# Side-chain changes in a minibinder against a bacterial SDR oxidoreductase

The target was a bacterial NAD(P)-dependent oxidoreductase of the SDR family.

Target sequence: MNYAINLNLTSTIYMARAIIPKMKQQKHGHIIVLGSEAALRGAKKGSIYAASKFALRGFLQALREEVSSSGIRITLINPGMVRTTFFSNLNFQPGPNDGHAIEAEDIATTIYQTMTTRSGTVIDEINISPQQNVIDFKKT

Starting binder sequence: MARNIRIVVLKDFDEDEAQEIKDALSKIFKKKFPDDDDIDIELYSFDDDDFDLDDDEDVVIVLIFLLA

Structure prediction before any mutation:
Amino acid sequence: MNYAINLNLTSTIYMARAIIPKMKQQKHGHIIVLGSEAALRGAKKGSIYAASKFALRGFLQALREEVSSSGIRITLINPGMVRTTFFSNLNFQPGPNDGHAIEAEDIATTIYQTMTTRSGTVIDEINISPQQNVIDFKKT
Amino acid sequence: MARNIRIVVLKDFDEDEAQEIKDALSKIFKKKFPDDDDIDIELYSFDDDDFDLDDDEDVVIVLIFLLA
Repeated sequence: MNYAINLNLTSTIYMARAIIPKMKQQKHGHIIVLGSEAALRGAKKGSIYAASKFALRGFLQALREEVSSSGIRITLINPGMVRTTFFSNLNFQPGPNDGHAIEAEDIATTIYQTMTTRSGTVIDEINISPQQNVIDFKKT
Repeated sequence: MARNIRIVVLKDFDEDEAQEIKDALSKIFKKKFPDDDDIDIELYSFDDDDFDLDDDEDVVIVLIFLLA
């Protein structure tokens, strides 16, 4: 699980540092990052996981201020429970109904929408959630 | 959209989820811009060697993290 913390924060910082000089040169760019509802509320899913997502949110908020004059947009998308195979090895998963989880298509549609917003307007942060927060706990 | 767009999806936490998002994005862009060959959507690993941009690319970067 230490890998999750390192990958969440370190990869975002490295990629941002690698790409921002070029975006500044072009006076144009858009960085869109997937966070988590845990970044907003310190969810109980795991304190280490929540801490890494919270740190990501803080980093992006600061970065947004640093690069706005360079025409660079920063967007943080915080999805709730997503229906993926990620839960195969966990003792919980989303409920079985369509309204209990976000689908990958919903995330992609949100990304597309933030990309196509008029360039003078920035969607800084957006939360997307299932219609109902239903979690099924597995017996074994 | 006639720009050179590079969309990068990190796969290191959950390659299956990253692939699903990449596939969904590809479908949206193909539907909206069916004749546009200037959009490149790729999976990327944190440990991959050189990440670089062409001088004429408009860049959108999507980073994938483990979702709860």

All structures and binding outcomes described here were computed, and none was measured in an experiment.

## Ile28Pro + Phe29Gln

In the starting design, which served as the first template, the binder's helical Ile28 lay against target Ala108, Thr109 and Tyr112, and Phe29 against target Tyr112 and Met115. The variant underperformed by a wide margin in silico and was discarded. It could not be placed on the target with confidence. Proline disrupts helices and glutamine is a polar substitute for an aromatic ring, so either change could have undermined this hydrophobic contact.

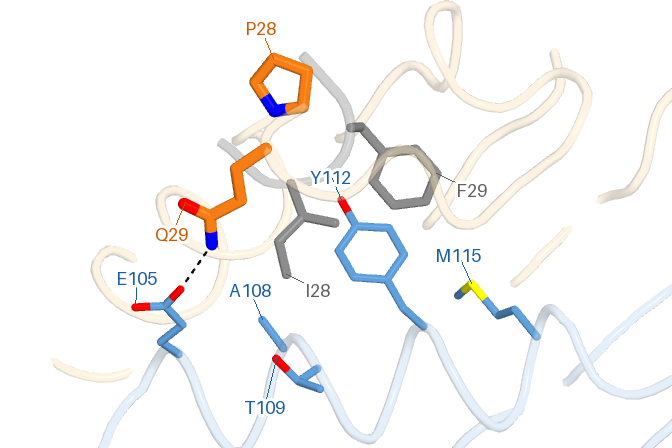
Ile28Pro + Phe29Gln near target Ala108, Tyr112 and Met115, with old side chains gray, new ones orange and target residues blue. Throughout, dashed lines are the polar contacts of just the one model drawn; the discussion ignores those that don't recur across predictions.

## Asp55Asn + Ala68Ile

Binder Asp55, in a loop, formed a salt bridge with target Lys22, while the terminal Ala68 only grazed target Lys45, Tyr49 and Phe86. In silico the variant matched the template, which was kept. Asn55 hydrogen-bonded to target Lys22, and Ile68 reached target Leu90. The salt bridge was apparently dispensable, or the new packing offset its loss.

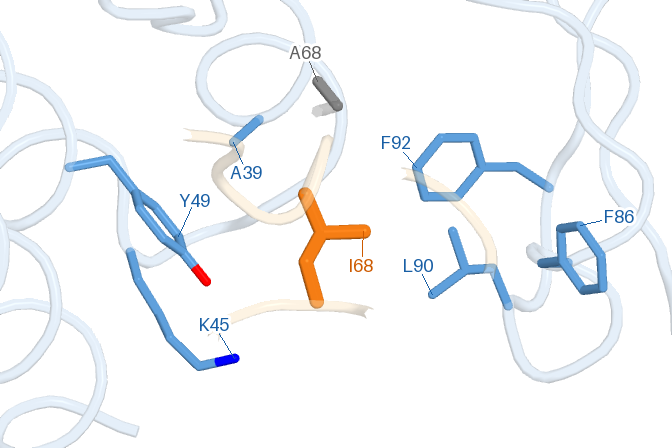
Ala68Ile with target Lys45, Tyr49, Phe86 and Leu90.

## Phe65Leu + Leu66Phe

Just past the binder's third strand, Phe65 touched target Leu7, Asn8, Thr12 and Val33, and Leu66 brushed target Asn8 and Tyr49. Exchanging them made no appreciable difference in silico, and the template stayed. Leu65 retained only target Thr12, while Phe66 met target Ser36, so a loss at one position may have balanced a gain at the next.

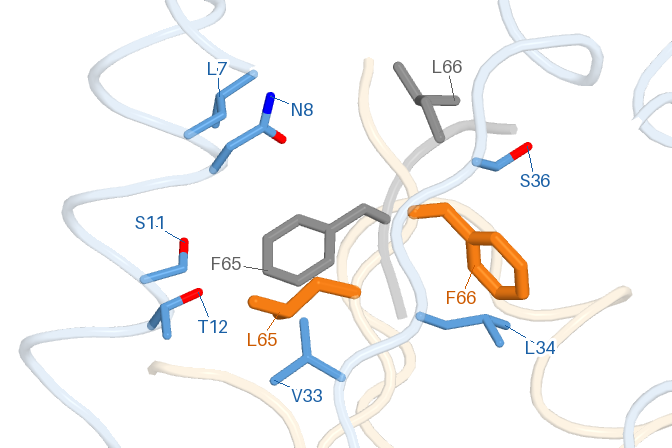
Phe65Leu + Leu66Phe beside target Asn8, Thr12, Val33 and Ser36.

## Phe13Ala + Leu67Gly

The binder's loop residue Phe13 rested on target Ala4, Leu7 and Asn8, whereas Leu67 scarcely reached target Tyr49 and Phe86. This variant performed on a par with the template in silico and was not adopted. Ala13 only skimmed target Leu7, and Gly67 remained peripheral. Neither large side chain seemed essential in this template.

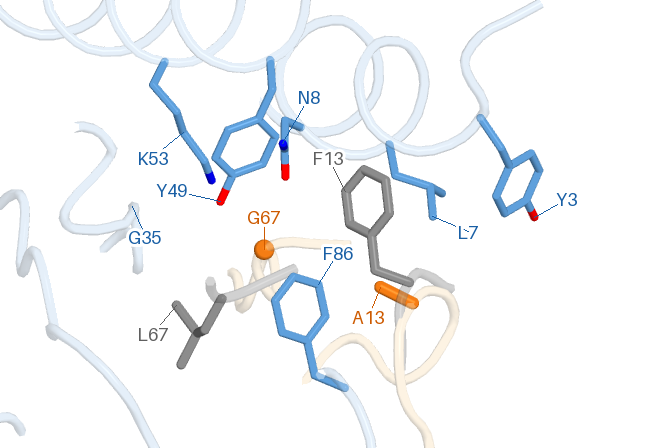
Phe13Ala + Leu67Gly with target Leu7, Asn8, Tyr49 and Phe86.

## Ile7Val + Leu63Ser

Ile7, on the binder's first strand, contacted target Met115. Leu63, on the third, packed against target Thr12, Met15 and Val33, with its backbone paired to target Ile32 and Leu34. The computed result was essentially unchanged, as was the template. In a shifted pose, Val7 had no stable contact, while Ser63 hydrogen-bonded to target Thr12 and stayed paired with target Leu34. The new polar bond may have compensated for lost packing.

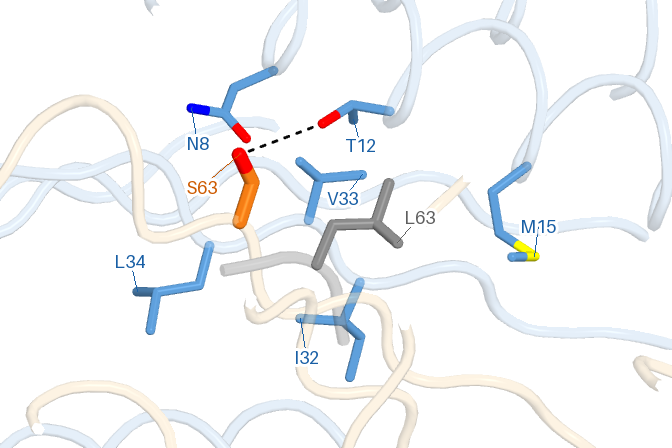
Leu63Ser among target Thr12, Met15, Val33 and Leu34.

## Asp58Glu + Ala68Asn

Asp58, on the binder's third strand, leaned on target His28, and Ala68 lay loosely near target Lys45, Tyr49 and Phe86. The variant outperformed the template in silico and replaced it.

Glu58 kept the contact with target His28. Asn68 hydrogen-bonded to target Thr84 and the backbone of target Val82, and packed against target Val82, Phe86 and Phe87; its own backbone bonded to target Lys45. An amide can both donate and accept hydrogen bonds, which plausibly anchored the terminus in a way isoleucine could not. The contribution of Glu58, however, was not separated from that of Asn68.

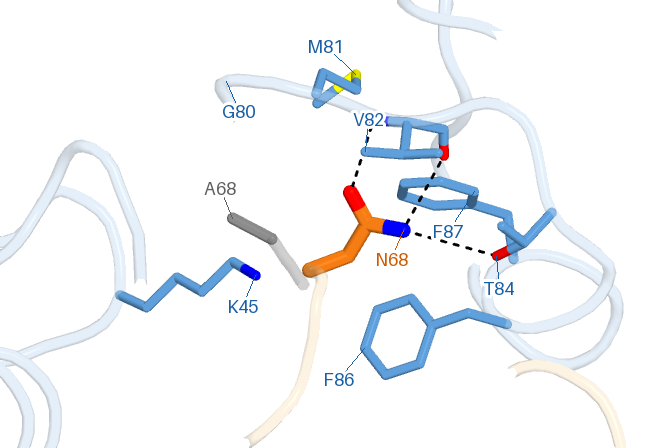
Ala68Asn with target Lys45, Val82, Thr84, Phe86 and Phe87.

## Phe51Thr + Val59Ser

Binder Phe51, in a loop, touched target Ile19. Val59, on the third strand, touched target Met23 and paired its backbone with target His30. The variant neither outperformed nor underperformed in silico, so the template remained. The binder took a different pose, in which neither new residue held a lasting contact. The contacts did not explain the even result.

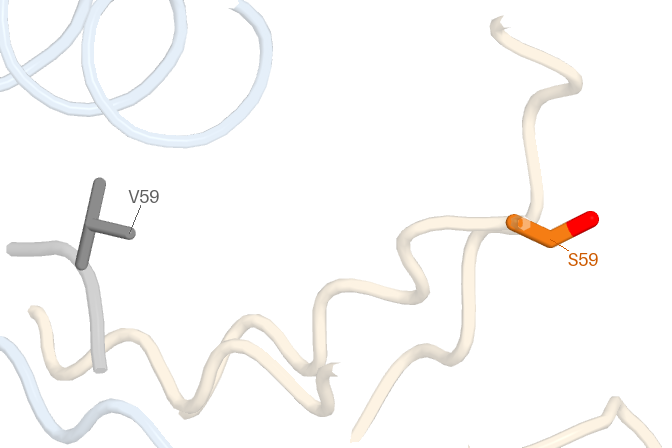
Val59Ser, with the old binder laid onto the new pose and no target residue near enough to draw.

## Leu25Tyr + Val62Asp

Leu25, in the binder's helix, met target Ala108 and Ile111, and Val62, on the third strand, met target Leu34 and Ile111. Underperforming in silico, this variant was set aside. In a different pose, Tyr25 kept only target Ala108 and Asp62 had no stable partner. A bulkier ring, or a charge facing aliphatic side chains, probably suited this nonpolar surface poorly.

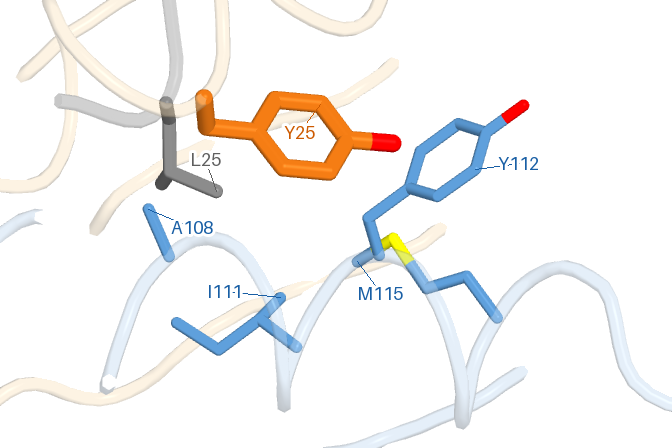
Leu25Tyr near target Ala108, Ile111 and Tyr112.

## Ile28Met + Phe65Asp

Binder Ile28 spanned target Ala108, Thr109 and Tyr112, and Phe65 now lay against target Asn8 and Leu56. The pair of changes underperformed in silico and was dropped. Met28 lost target Thr109, while Asp65 traded its packing for a salt bridge with target Lys53. Since leucine had been tolerated at binder position 65, hydrophobic character may have mattered more there than an ion pair, though Met28 could also have been responsible.

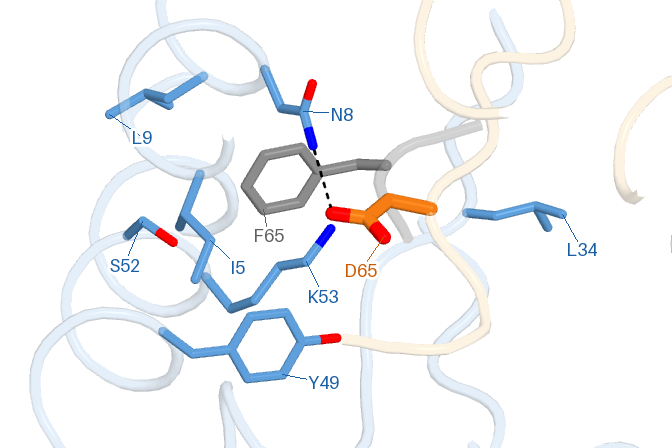
Phe65Asp with target Asn8, Leu9 and Lys53.

## Leu10Ile + Lys32Met

On the binder's first strand Leu10 contacted target Met15, and in its helix Lys32 lay along target Tyr112. The variant underperformed severely in silico, leaving the template in place. Both new residues kept those partners, but the pose shifted and binder Ile7, Phe13 and Val59 lost contacts with target Met115, Ser11 and Met23, respectively. The local contacts gave no clear cause for so large an effect.

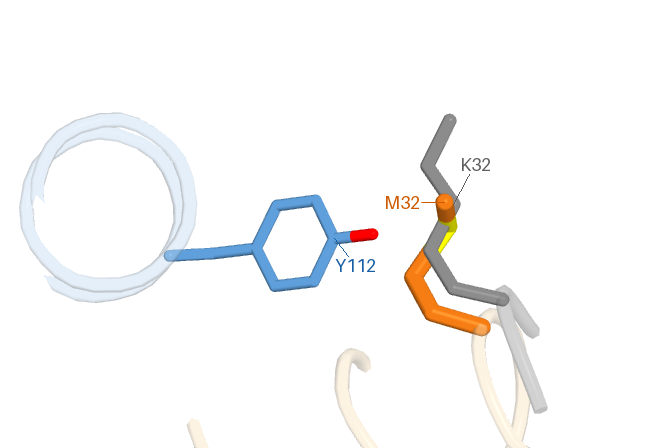
Lys32Met beside target Tyr112.

## Phe46Leu + Asn68Ile

The binder's loop residue Phe46 touched target Tyr14, and Asn68 held its hydrogen bonds to target Lys45, Val82 and Thr84. In silico the template outperformed this variant and was retained. Leu46 moved to target Ser11 and Met15. Ile68 packed against target Tyr49 and Phe86 without any of the hydrogen bonds, which suggested that nonpolar contact alone was a poor substitute at the terminus.

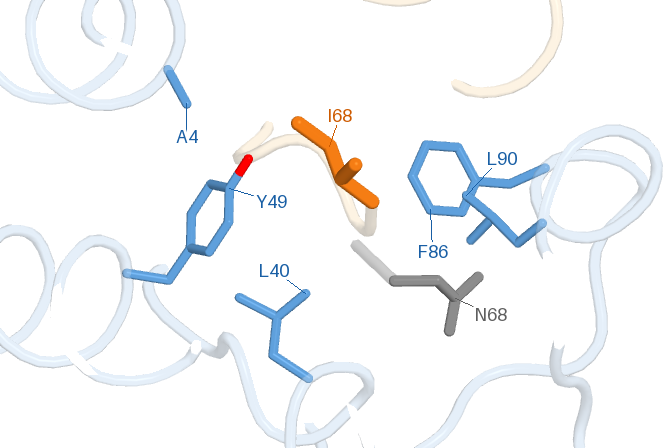
Asn68Ile near target Tyr49, Phe86 and Leu90, with the old binder laid onto the new pose.

## Ile21Trp + Asp54Asn

Ile21, in the binder's helix, sat on target Ala104 and Ile107, while the loop residue Asp54 barely reached target Gln26. The outcome in silico was level, and the variant was not carried forward. Trp21 extended to target Val82 and Thr84 as well, and Asn54 stayed marginal. The pose shifted, costing contacts elsewhere and bringing binder Arg3 close to the like-charged target Arg73, which may have cancelled any benefit of the larger ring.

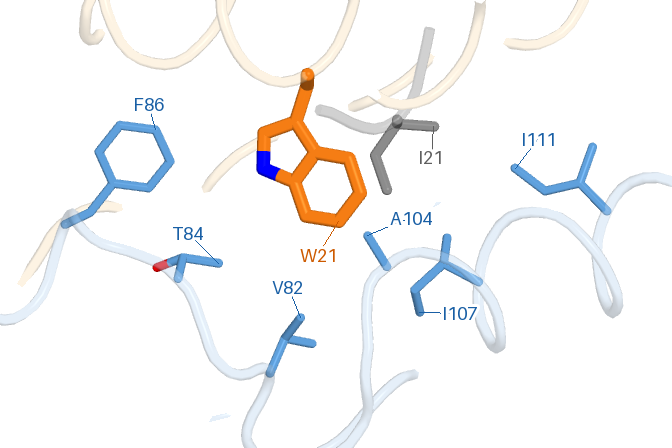
Ile21Trp among target Val82, Thr84, Ala104 and Ile107.

## Leu53Phe + Leu63Ile

Binder Leu53, in a loop, lay against target Lys22. Leu63 touched target Thr12 and Val33 and paired with the backbone of target Ile32 and Leu34. These changes outperformed the template in silico, and the variant became the new template.

Phe53 stayed on target Lys22. Ile63 preserved the pairing and packed against target Thr12 and Met15. Binder Phe13 also gained target Met15, and binder Phe46 gained target Ala18 and Ile19. Beta-branched isoleucine favors strands and may have helped seat the binder against this target helix, although Phe53 could have shared the credit.

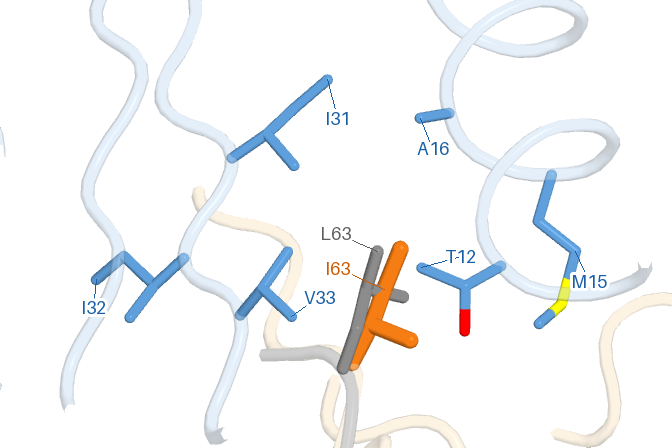
Leu63Ile with target Thr12, Met15, Ile32 and Val33.

## Glu58Asp + Leu66Met

Binder Glu58 contacted target His28. Leu66 now packed against target Ser36 and Tyr49, with backbone bonds to target Leu34 and Ser36. The variant underperformed heavily in silico and was rejected. As the pose shifted, Asp58 only grazed target Gln26 and His28, and Met66 lost the backbone bonds, barely reaching target Asn8. Loosening both ends of the paired segment was a likely cause.

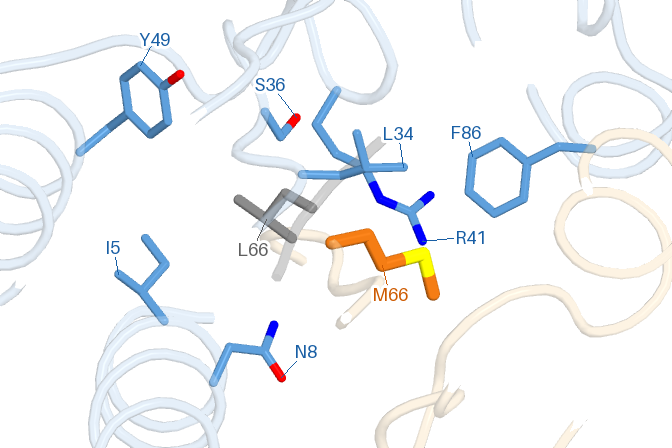
Leu66Met near target Asn8, Leu34, Ser36 and Tyr49.

## Phe46Gln + Asp55Gln

In this template binder Phe46 covered target Tyr14, Met15, Ala18 and Ile19, while Asp55 merely brushed target Gln26. Marked underperformance in silico followed, and the template stood. The pose shifted, with Gln46 hydrogen-bonding to target Ser11 and Gln55 hardly touching target Lys22. The polar bond probably could not replace a ring spread over a hydrophobic helix face.

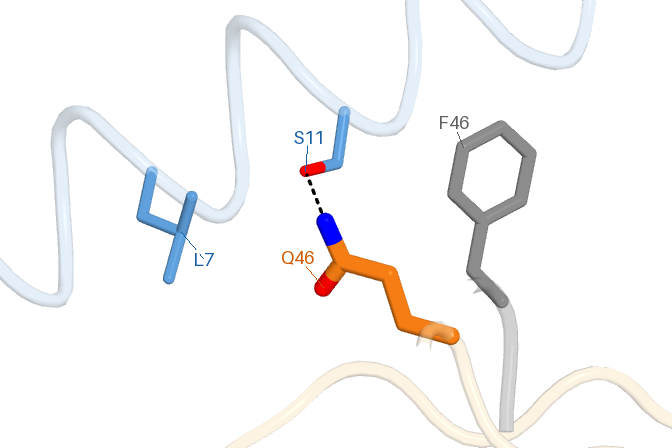
Phe46Gln with target Leu7 and Ser11, the old binder laid onto the new pose.

## Asp55Asn + Glu57Met

The binder's loop residues Asp55 and Glu57 both skirted target Gln26, and Glu57 also skirted target His28. This variant underperformed in silico and was not kept. The new residues were equally peripheral, but binder Asp54 lost its backbone hydrogen bond to target Gln26 and binder Glu20 lost target Thr84. Asp55Asn had been part of a neutral variant earlier, so Met57 or the combined loss of negative charge may have unsettled the loop.

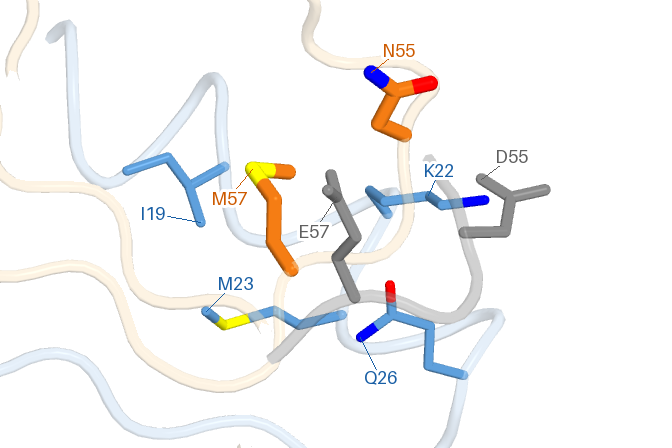
Asp55Asn + Glu57Met near target Lys22 and Gln26, with the old binder laid onto the new pose.

## Ile63Leu + Asn68Leu

Binder Ile63 packed against target Thr12 and Met15. Asn68 hydrogen-bonded to target Val82 and Thr84, next to target Phe86 and Phe87. The template outperformed the variant by far in silico and was retained. Leu63 stayed paired but exchanged target Thr12 for Val33, and the contacts that binder Phe13 and Phe46 had gained alongside Ile63 disappeared. Leu68 touched only target Phe86. Poorer helix packing and the missing terminal hydrogen bonds may both have contributed.

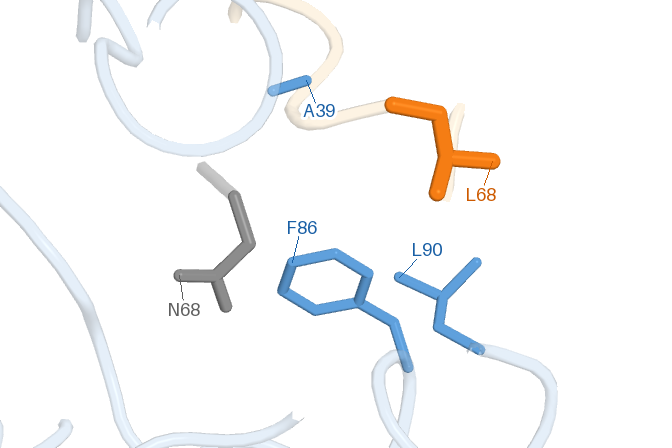
Asn68Leu with target Ala39, Phe86 and Leu90, the old binder laid onto the new pose.

## Phe13Met + Glu20Asp

Binder Phe13 now lay on target Asn8, Ser11 and Met15, and the helical Glu20 on target Thr84. In silico the variant underperformed sharply, so the template was unchanged. In a shifted pose, Met13 found no stable contact and Asp20 barely reached target Ala104. Because alanine had been tolerated at binder position 13 earlier, either the ring mattered more in this template or shortening Glu20 was costly.

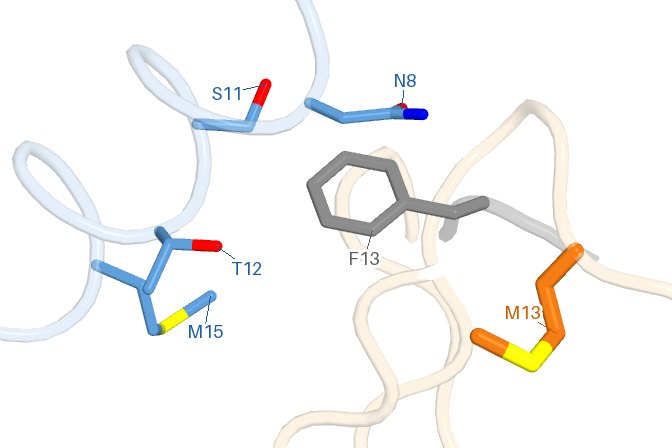
Phe13Met near target Asn8, Ser11 and Met15.

## The final design

The best design carried Leu53Phe + Asp58Glu + Leu63Ile + Ala68Asn. It far outperformed the starting design in silico, and its interface was predicted with confidence.

Final binder sequence: MARNIRIVVLKDFDEDEAQEIKDALSKIFKKKFPDDDDIDIELYSFDDDDFDFDDDEEVVIVIIFLLN

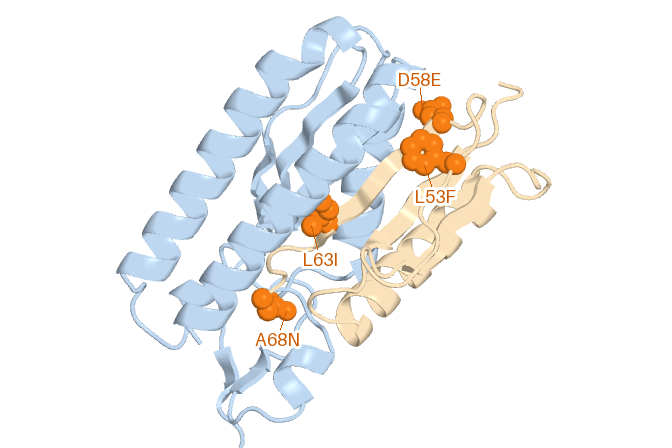
The whole final complex, with the target pale blue, the binder pale orange and the side chains that differ from the start as orange spheres.

## What the predictions favored for this target

The predictions favored a binder whose residues 59 to 66 paired through their backbone with the target from His30 to Ser36. Along that segment they preferred nonpolar binder side chains, with valine at 62, isoleucine at 63, phenylalanine at 65 and leucine at 66, and glutamate just before it at 58.

Hydrophobic packing flanked the strand. Binder Ile21, Leu25, Ile28 and Phe29 covered the target helix from Ala104 to Met115. Binder Phe46, together with Phe13 in the last template, covered the target helix from Asn8 to Ile19, and binder Phe53 lay on target Lys22. At binder position 68, the predictions favored asparagine, which could hydrogen-bond to target Val82 and Thr84 while packing against target Phe86 and Phe87.

Features to avoid, judged from variants that underperformed in silico, were proline in the binder's helix, aspartate at 62 or 65, replacement of Phe46 and an aliphatic residue in place of Asn68. Even mild changes at binder positions 10, 20, 32 and 57 called for caution. Since every variant combined two changes, these preferences remained inferences for any single position.